# Varying a minibinder against an HNH endonuclease domain-containing protein

The target was an HNH endonuclease domain-containing protein.

Target sequence: MALKKLCPKCGCLISMTEKLCQKCMPKYEQEKKESNKLYDRRYRNKRSTEFYHSKSWLIVREQIRQRDNGLCKLCLRNKKIRSMDMVHHIEELREKYNKRLGKDNLICLCNKCHNAVHAEYSNGNKASMQEELRRLIDRRGY

Starting minibinder: SQEEEDLERVLRVVELIKRLKRRRAAGIDDGESRRIRREIEELIDELAKDPELAPIVEYMRANAAS

Folding the sequences together gives this model.
Amino acid sequence: MALKKLCPKCGCLISMTEKLCQKCMPKYEQEKKESNKLYDRRYRNKRSTEFYHSKSWLIVREQIRQRDNGLCKLCLRNKKIRSMDMVHHIEELREKYNKRLGKDNLICLCNKCHNAVHAEYSNGNKASMQEELRRLIDRRGY
Amino acid sequence: SQEEEDLERVLRVVELIKRLKRRRAAGIDDGESRRIRREIEELIDELAKDPELAPIVEYMRANAAS
């Protein structure tokens, strides 16, 4: 009986060197992983919210709107006239925070094209879609 | 088509506004600058006939004035 203690979760006898019993340890590790995922998600969400309300973002967003003449650049590539609805981060904010204000990482899109771009990012075409968007920034007006 | 013609007008307005801003930065406000402003106005007035283009027409008018 020396060198035994109670599992803090269920109260069964365990070795003094164990943290939890063989039933409780896997559950604890899964709960810890889920807690870490939730914390990371909340941090990135808070950082993004603060960024989109920042004075720096508002200034750069207007500069990009002026650069792109208020037009959706993808619609223009397809010979369609559509006003922009938002400024898109080519390298996404959650992945490349240090590029959040880079003018070569920002492009005007309408909502329809923005949704289509995100679909391409999700369908394994992210790198090629990003390269196409960078080309549109380098081409003046067309 | 009308859509193709309006695209050409938008691209022409964009180019003319760039040219006007370069001339203003160089201190040039002559007969060519006035001709550019008139052409911009005529193109925008034609684009404004399509109500779906109202947001870009508003933007181009403000951009040409600045």

Every structure and effect described here came from a computer's prediction of the interface, and none was measured.

## Step 1: K18P

K18, in the binder's first helix, had no stable contact with the target. Changing it to proline brought a large predicted gain, and the variant became the parent sequence. P18 found no lasting partner either, so contacts did not explain the gain. Proline tends to bend or break helices and may have reshaped this one.

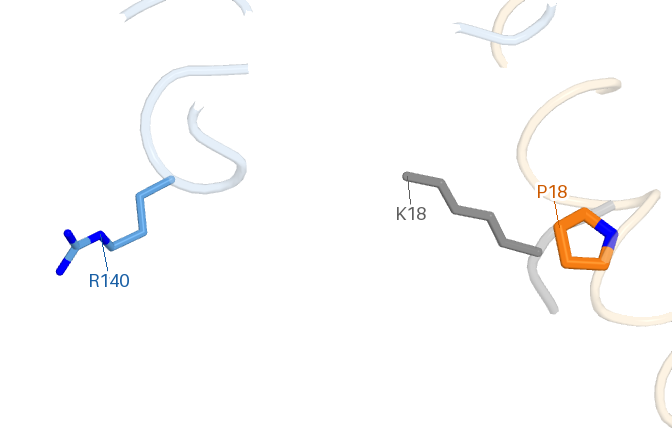
K18P near target R140, with the old side chain in gray, the new one in orange and target residues in blue. In every panel, a dashed line is a polar contact in that particular model; some don't hold up in repeat predictions, and the text doesn't count them.

## Step 2: E3G

Glycine replaced E3, which formed a salt bridge from the start of helix 1 to target K80. Predicted binding was essentially unchanged, and the parent sequence was kept. G3 made no consistent contact, suggesting that the salt bridge was dispensable.

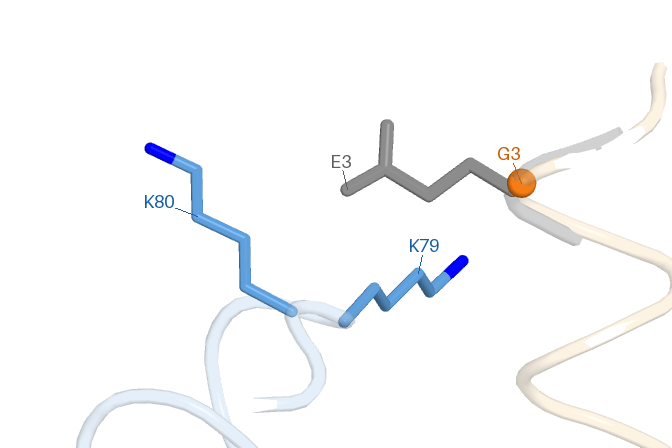
E3G beside target K79 and K80.

## Step 3: Y59E

In helix 3, Y59 lay against target R65, N69 and G70. Glutamate here produced neither a predicted gain nor a loss and was not adopted. The binder shifted, with E59 touching G70 and forming a salt bridge to R65. Other contacts appeared, including binder L11 against target L76, while E3 lost its salt bridge. These exchanges may have cancelled out.

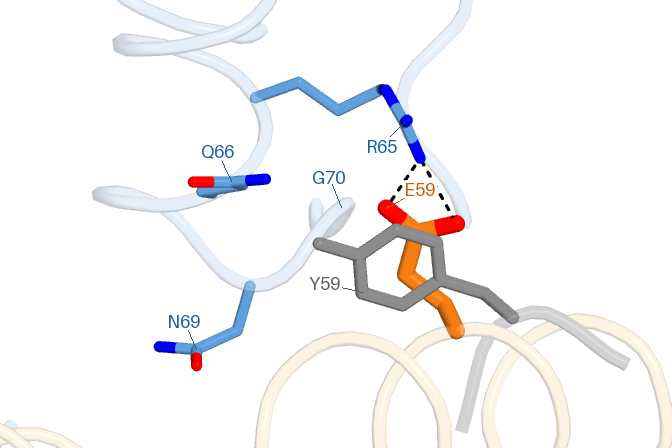
Y59E with target R65, Q66, N69 and G70.

## Step 4: L53A

L53, a helix 3 residue resting on target I81, was shortened to alanine. A predicted loss followed, so leucine stayed. A53 no longer reached the target reliably, and although binder I56 now met I81, that apparently did not replace the leucine's hydrophobic packing.

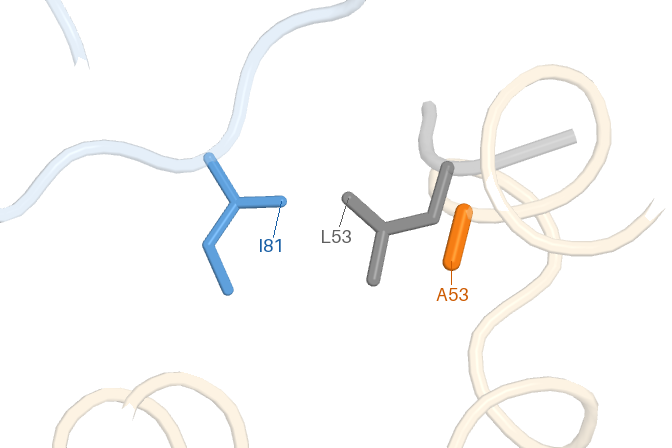
L53A next to target I81.

## Step 5: Y59Q

This step put glutamine in place of Y59, whose ring met target R65, N69 and G70. The prediction stayed about level, and the parent sequence stood. Q59 hydrogen-bonded to R65 and touched N69, and binder N63 gained a hydrogen bond to the backbone of target Q66, though E3 and V14 lost their partners. As in step 3, the aromatic ring seemed replaceable.

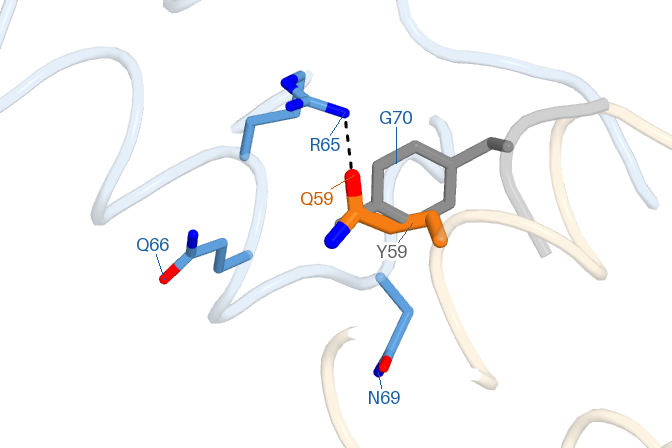
Y59Q among target R65, Q66, N69 and G70.

## Step 6: D6E/I56L

D6 in helix 1 only grazed target I81, while I56 in helix 3 sat against target L71 and S83. Changing them to glutamate and leucine caused a large predicted loss, and both were dropped. The binder could no longer be placed with confidence. Isoleucine's branching near the backbone may matter at position 56, but the pair did not reveal which change was responsible.

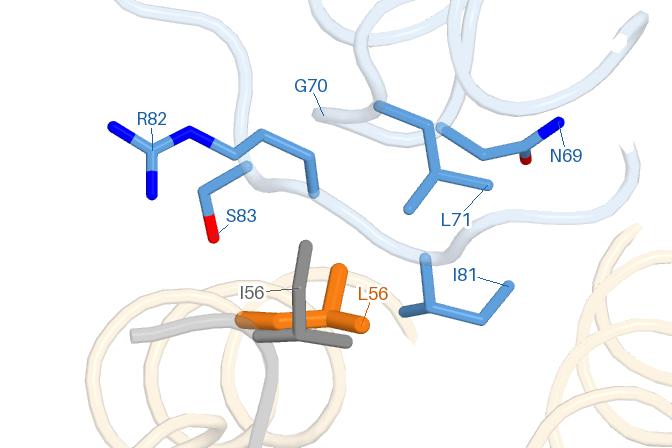
I56L with target L71, I81, S83 and their neighbors.

## Step 7: D6F/V14N

Phenylalanine replaced D6, at the fringe of target I81, and asparagine replaced V14, a helix 1 residue touching target N69. The predicted loss was large, and the pair was discarded. No reliable binding arrangement emerged. Swapping polar and nonpolar character at these positions may have disturbed the helix's hydrophobic face, though neither change was tested alone.

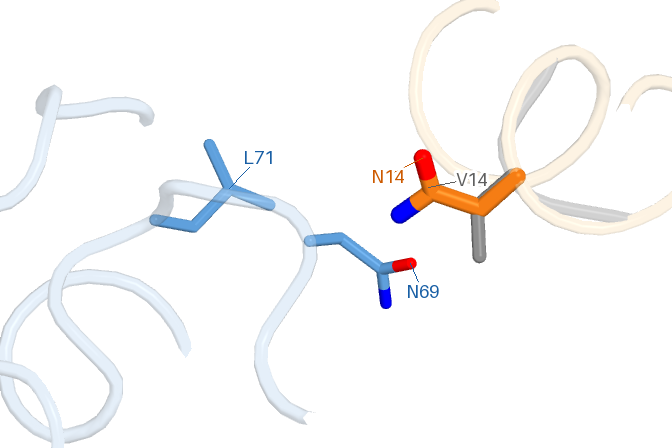
V14N near target N69 and L71, with the variant overlaid on the pose of the parent sequence.

## Step 8: L7I

L7 in helix 1 leaned on target K79 and I81. Its isomer, isoleucine, gave a large predicted loss and was rejected. I7 touched the same residues, and binder I56 even added contacts with target I81 and R82, so the contacts offered no explanation. Side-chain shape, or isoleucine's weaker preference for helices, may have mattered.

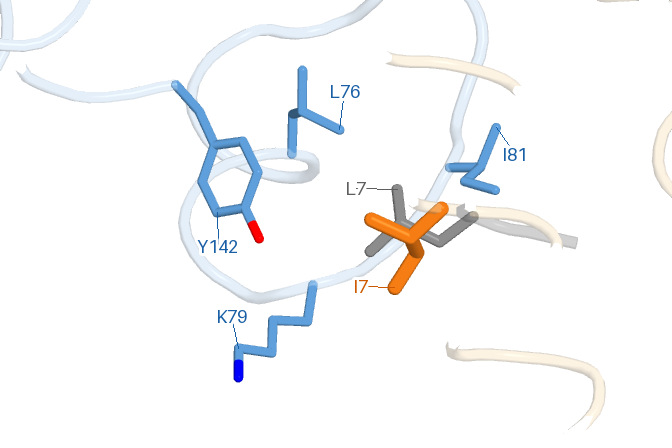
L7I with target L76, K79, I81 and Y142.

## Step 9: L7Q

The same leucine, lying against target K79 and I81, was next changed to glutamine. The result was a predicted loss, and L7 remained. Q7 kept I81 but left K79, and the binder moved, with L53 parting from I81 and Y59 gaining a hydrogen bond to target E62. Together with step 8, this suggested that the position favored leucine's shape as well as its nonpolar character.

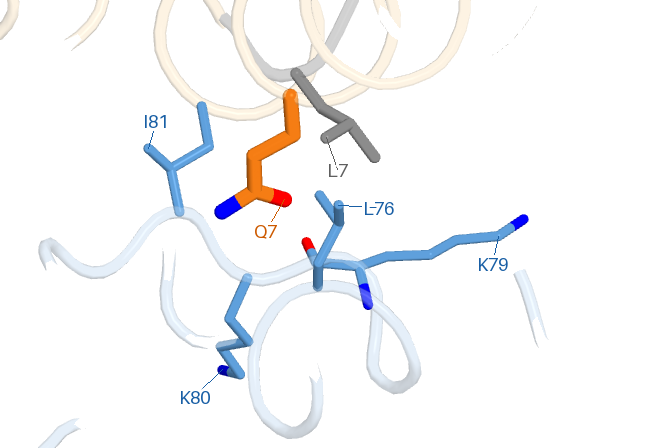
L7Q with target L76, K79, K80 and I81.

## Step 10: E3D

E3, the salt-bridge partner of target K80, became aspartate, which carries the same charge on a shorter side chain. This led to a large predicted loss and was not kept. D3 had no stable target contact. Since glycine had given up the same salt bridge without penalty, the missing bridge could not by itself explain the result.

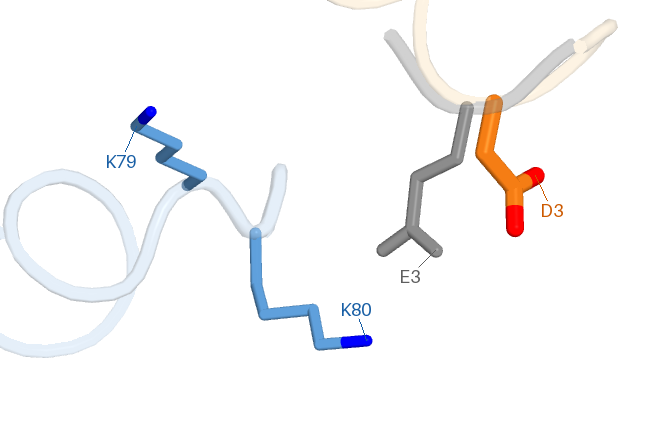
E3D beside target K79 and K80.

## Step 11: D6N/E52Q

Two acidic residues became amides: D6, which brushed target I81, and E52 in helix 3, which had no regular target partner. The pair delivered a large predicted gain and entered the parent sequence.

Neither new residue engaged the target any more than before. Elsewhere, binder L11 met target L76 and binder I56 met target I81 and R82, while E3 lost its salt bridge and L7 left I81. Removing negative charge may have let the helices settle differently, but the credit could not be divided between the changes.

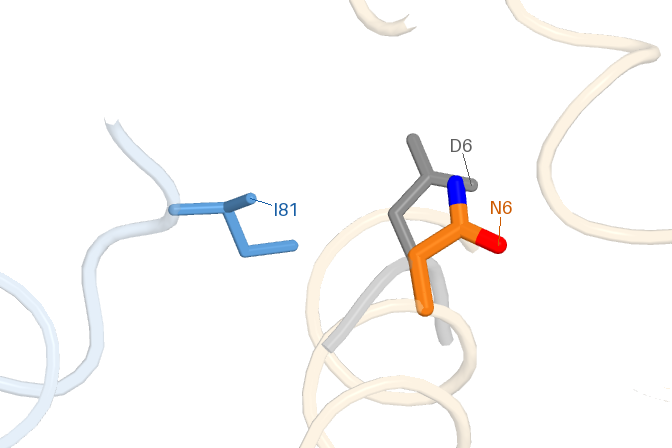
D6N next to target I81.

## Step 12: N6M

N6, still only skimming target I81, was changed to methionine. Predicted binding hardly moved, so asparagine was retained. M6 made equally marginal contact, suggesting that this position was poorly placed to use a longer hydrophobic side chain.

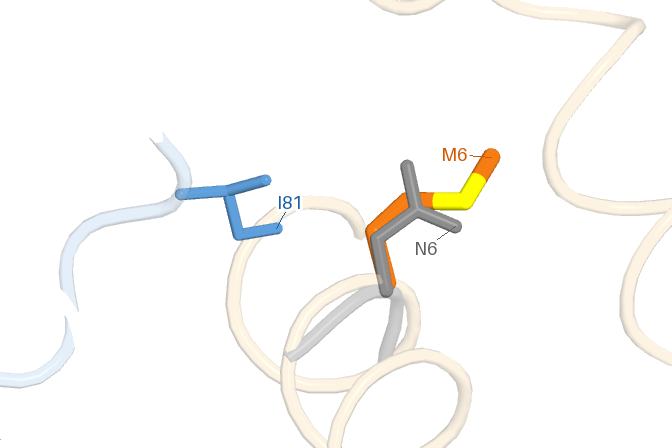
N6M next to target I81.

## Step 13: Y59A

In the current parent sequence, Y59 lay across target R65, Q66, N69 and G70, hydrogen-bonding to target E62 and the Q66 backbone. Trimming it to alanine yielded a predicted gain, and the change was carried forward.

A59 touched only N69. However, binder E58 formed a salt bridge with target R65, V10 reached target L71, and L7 regained target I81, while V14, L53 and I56 gave up contacts. Removing the ring may have allowed a better overall fit, with alanine also supporting the helix. A residue with extensive contacts can therefore still be worth varying.

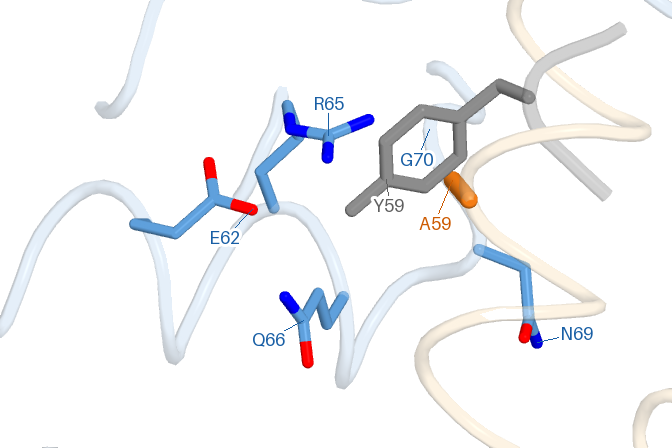
Y59A with target E62, R65, Q66, N69 and G70.

## Step 14: A59G/A62Q

In helix 3, binder A59 touched target N69 and binder A62 touched target Q66. Replacing them with glycine and glutamine produced a large predicted loss, so both alanines stayed. G59 only grazed target R65 and N69. Q62 hydrogen-bonded to R65, but the E58 salt bridge disappeared, as did some packing by V10 and I56. Glycine may have loosened the helix, or glutamine may have competed for R65.

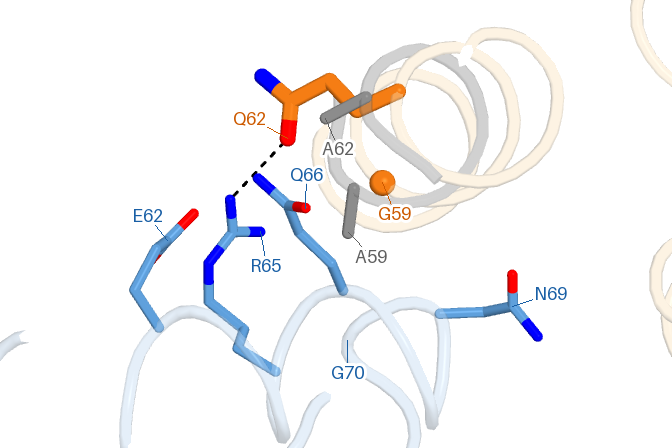
A59G/A62Q with target E62, R65, Q66, N69 and G70.

## Step 15: V10E/A59W

V10 in helix 1, nestled against target L71 and I81, became glutamate, while A59, on target N69, became tryptophan. A large predicted loss ruled the pair out. The binder's position was too uncertain to assign contacts. A charge facing hydrophobic residues, an oversized ring at position 59, or both could have been responsible.

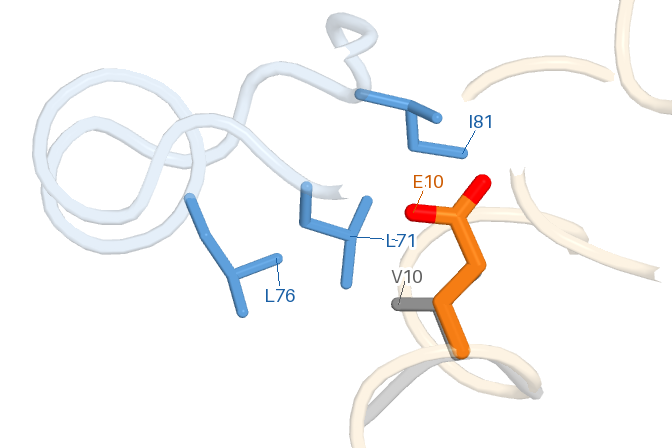
V10E near target L71, L76 and I81, with the variant superimposed on the pose of the parent sequence.

## Step 16: R38A/E58S

Alanine replaced R38, a helix 2 residue without a persistent target contact, and serine replaced E58, the salt-bridge partner of target R65. The predicted effect was neutral, and the parent sequence was left alone. A38 remained unengaged, S58 scarcely reached R65, and binder L11 picked up target Y142. This salt bridge also looked dispensable, unless other effects masked its removal.

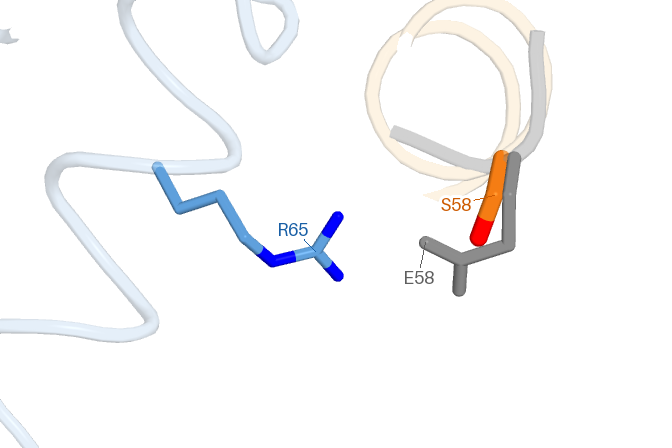
E58S beside target R65.

## Step 17: V10M/L53W

V10 contacted target L71 and I81, and L53 by now only brushed I81. Enlarging them to methionine and tryptophan resulted in a large predicted loss, and neither was retained. The model found no dependable placement for the binder. Extra bulk may have crowded the region around I81, although either change could have done the damage.

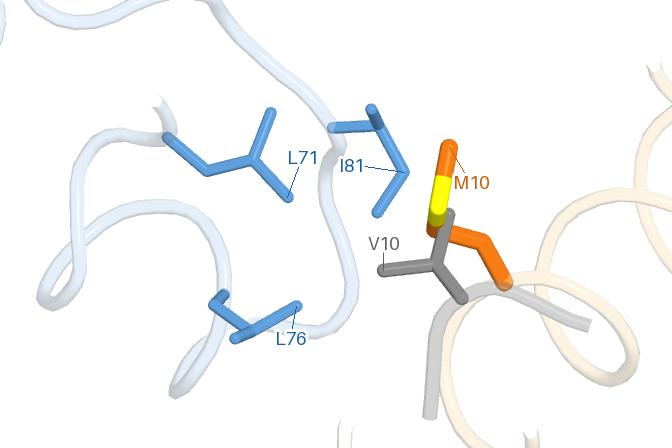
V10M with target L71, L76 and I81.

## Step 18: M60L

M60 in helix 3 rested against target N69. With leucine there, the design showed a predicted loss, so methionine stayed. L60 still met N69, and V14 and I56 gained contacts, but V10 left target L71, A59 left N69 and E58 lost its salt bridge. The branched side chain may have fitted less easily than flexible methionine.

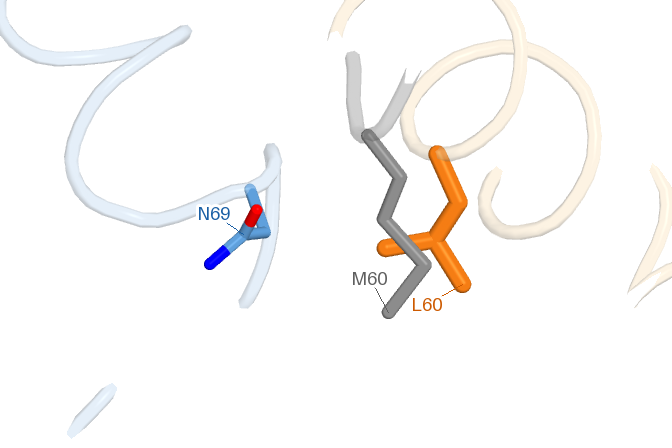
M60L next to target N69.

## Step 19: P18E/I56Y

P18, which had no stable target partner, became glutamate, and I56, against target L71 and S83, became tyrosine. The variant suffered a large predicted loss and was set aside. E18 lightly touched target R139. Y56 kept the old partners, added target I81 and hydrogen-bonded to the S83 backbone, while V10 lost L71. Removing proline may have undone the benefit of step 1, but tyrosine's bulk could also have contributed.

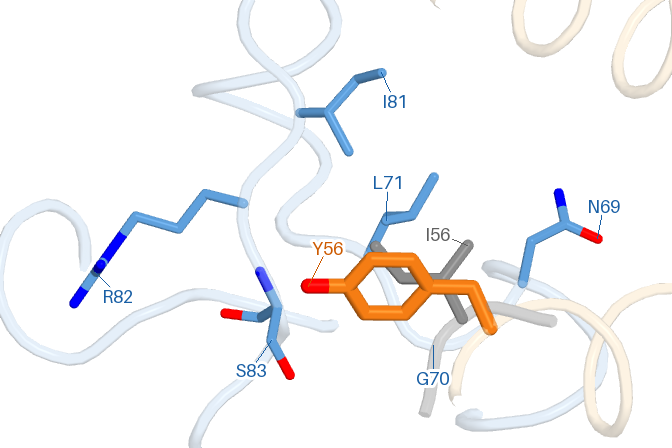
I56Y with target L71, I81, S83 and their neighbors.

## The final design and what the target wants

The best design carried D6N/K18P/E52Q/Y59A and showed a large predicted gain over the start, with a confidently modelled interface.

Final sequence: SQEEENLERVLRVVELIPRLKRRRAAGIDDGESRRIRREIEELIDELAKDPQLAPIVEAMRANAAS

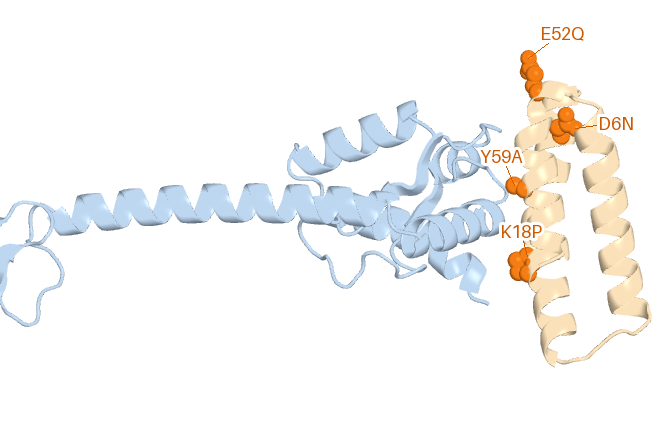
The final complex, with the target in pale blue, the binder in pale orange and side chains that differ from the start as orange spheres.

The predictions favored medium-sized hydrophobic side chains facing target L71, L76 and I81. In helix 1, L7 met target K79 and I81, V10 met L71 and I81, and L11 met L76. From helix 3, I56 covered target L71 and S83, and leucine was preferred to alanine at nearby position 53.

Further along helix 3, the favored residues were alanine at 59 and methionine at 60 against target N69, and alanine at 62 against target Q66. Binder N63 supplied an amide that hydrogen-bonded to N69 and the Q66 backbone. E58 paired with target R65 but appeared replaceable. Outside the main contacts, the predictions favored proline at 18 and, as a pair, neutral amides at 6 and 52.

The single changes to avoid, by these predictions, were E3D, L7I, L7Q, L53A and M60L, several of which look conservative. Every pair that altered V10 or I56 also brought a large predicted loss, as did D6F/V14N and A59G/A62Q, though the blame within each pair remained unresolved.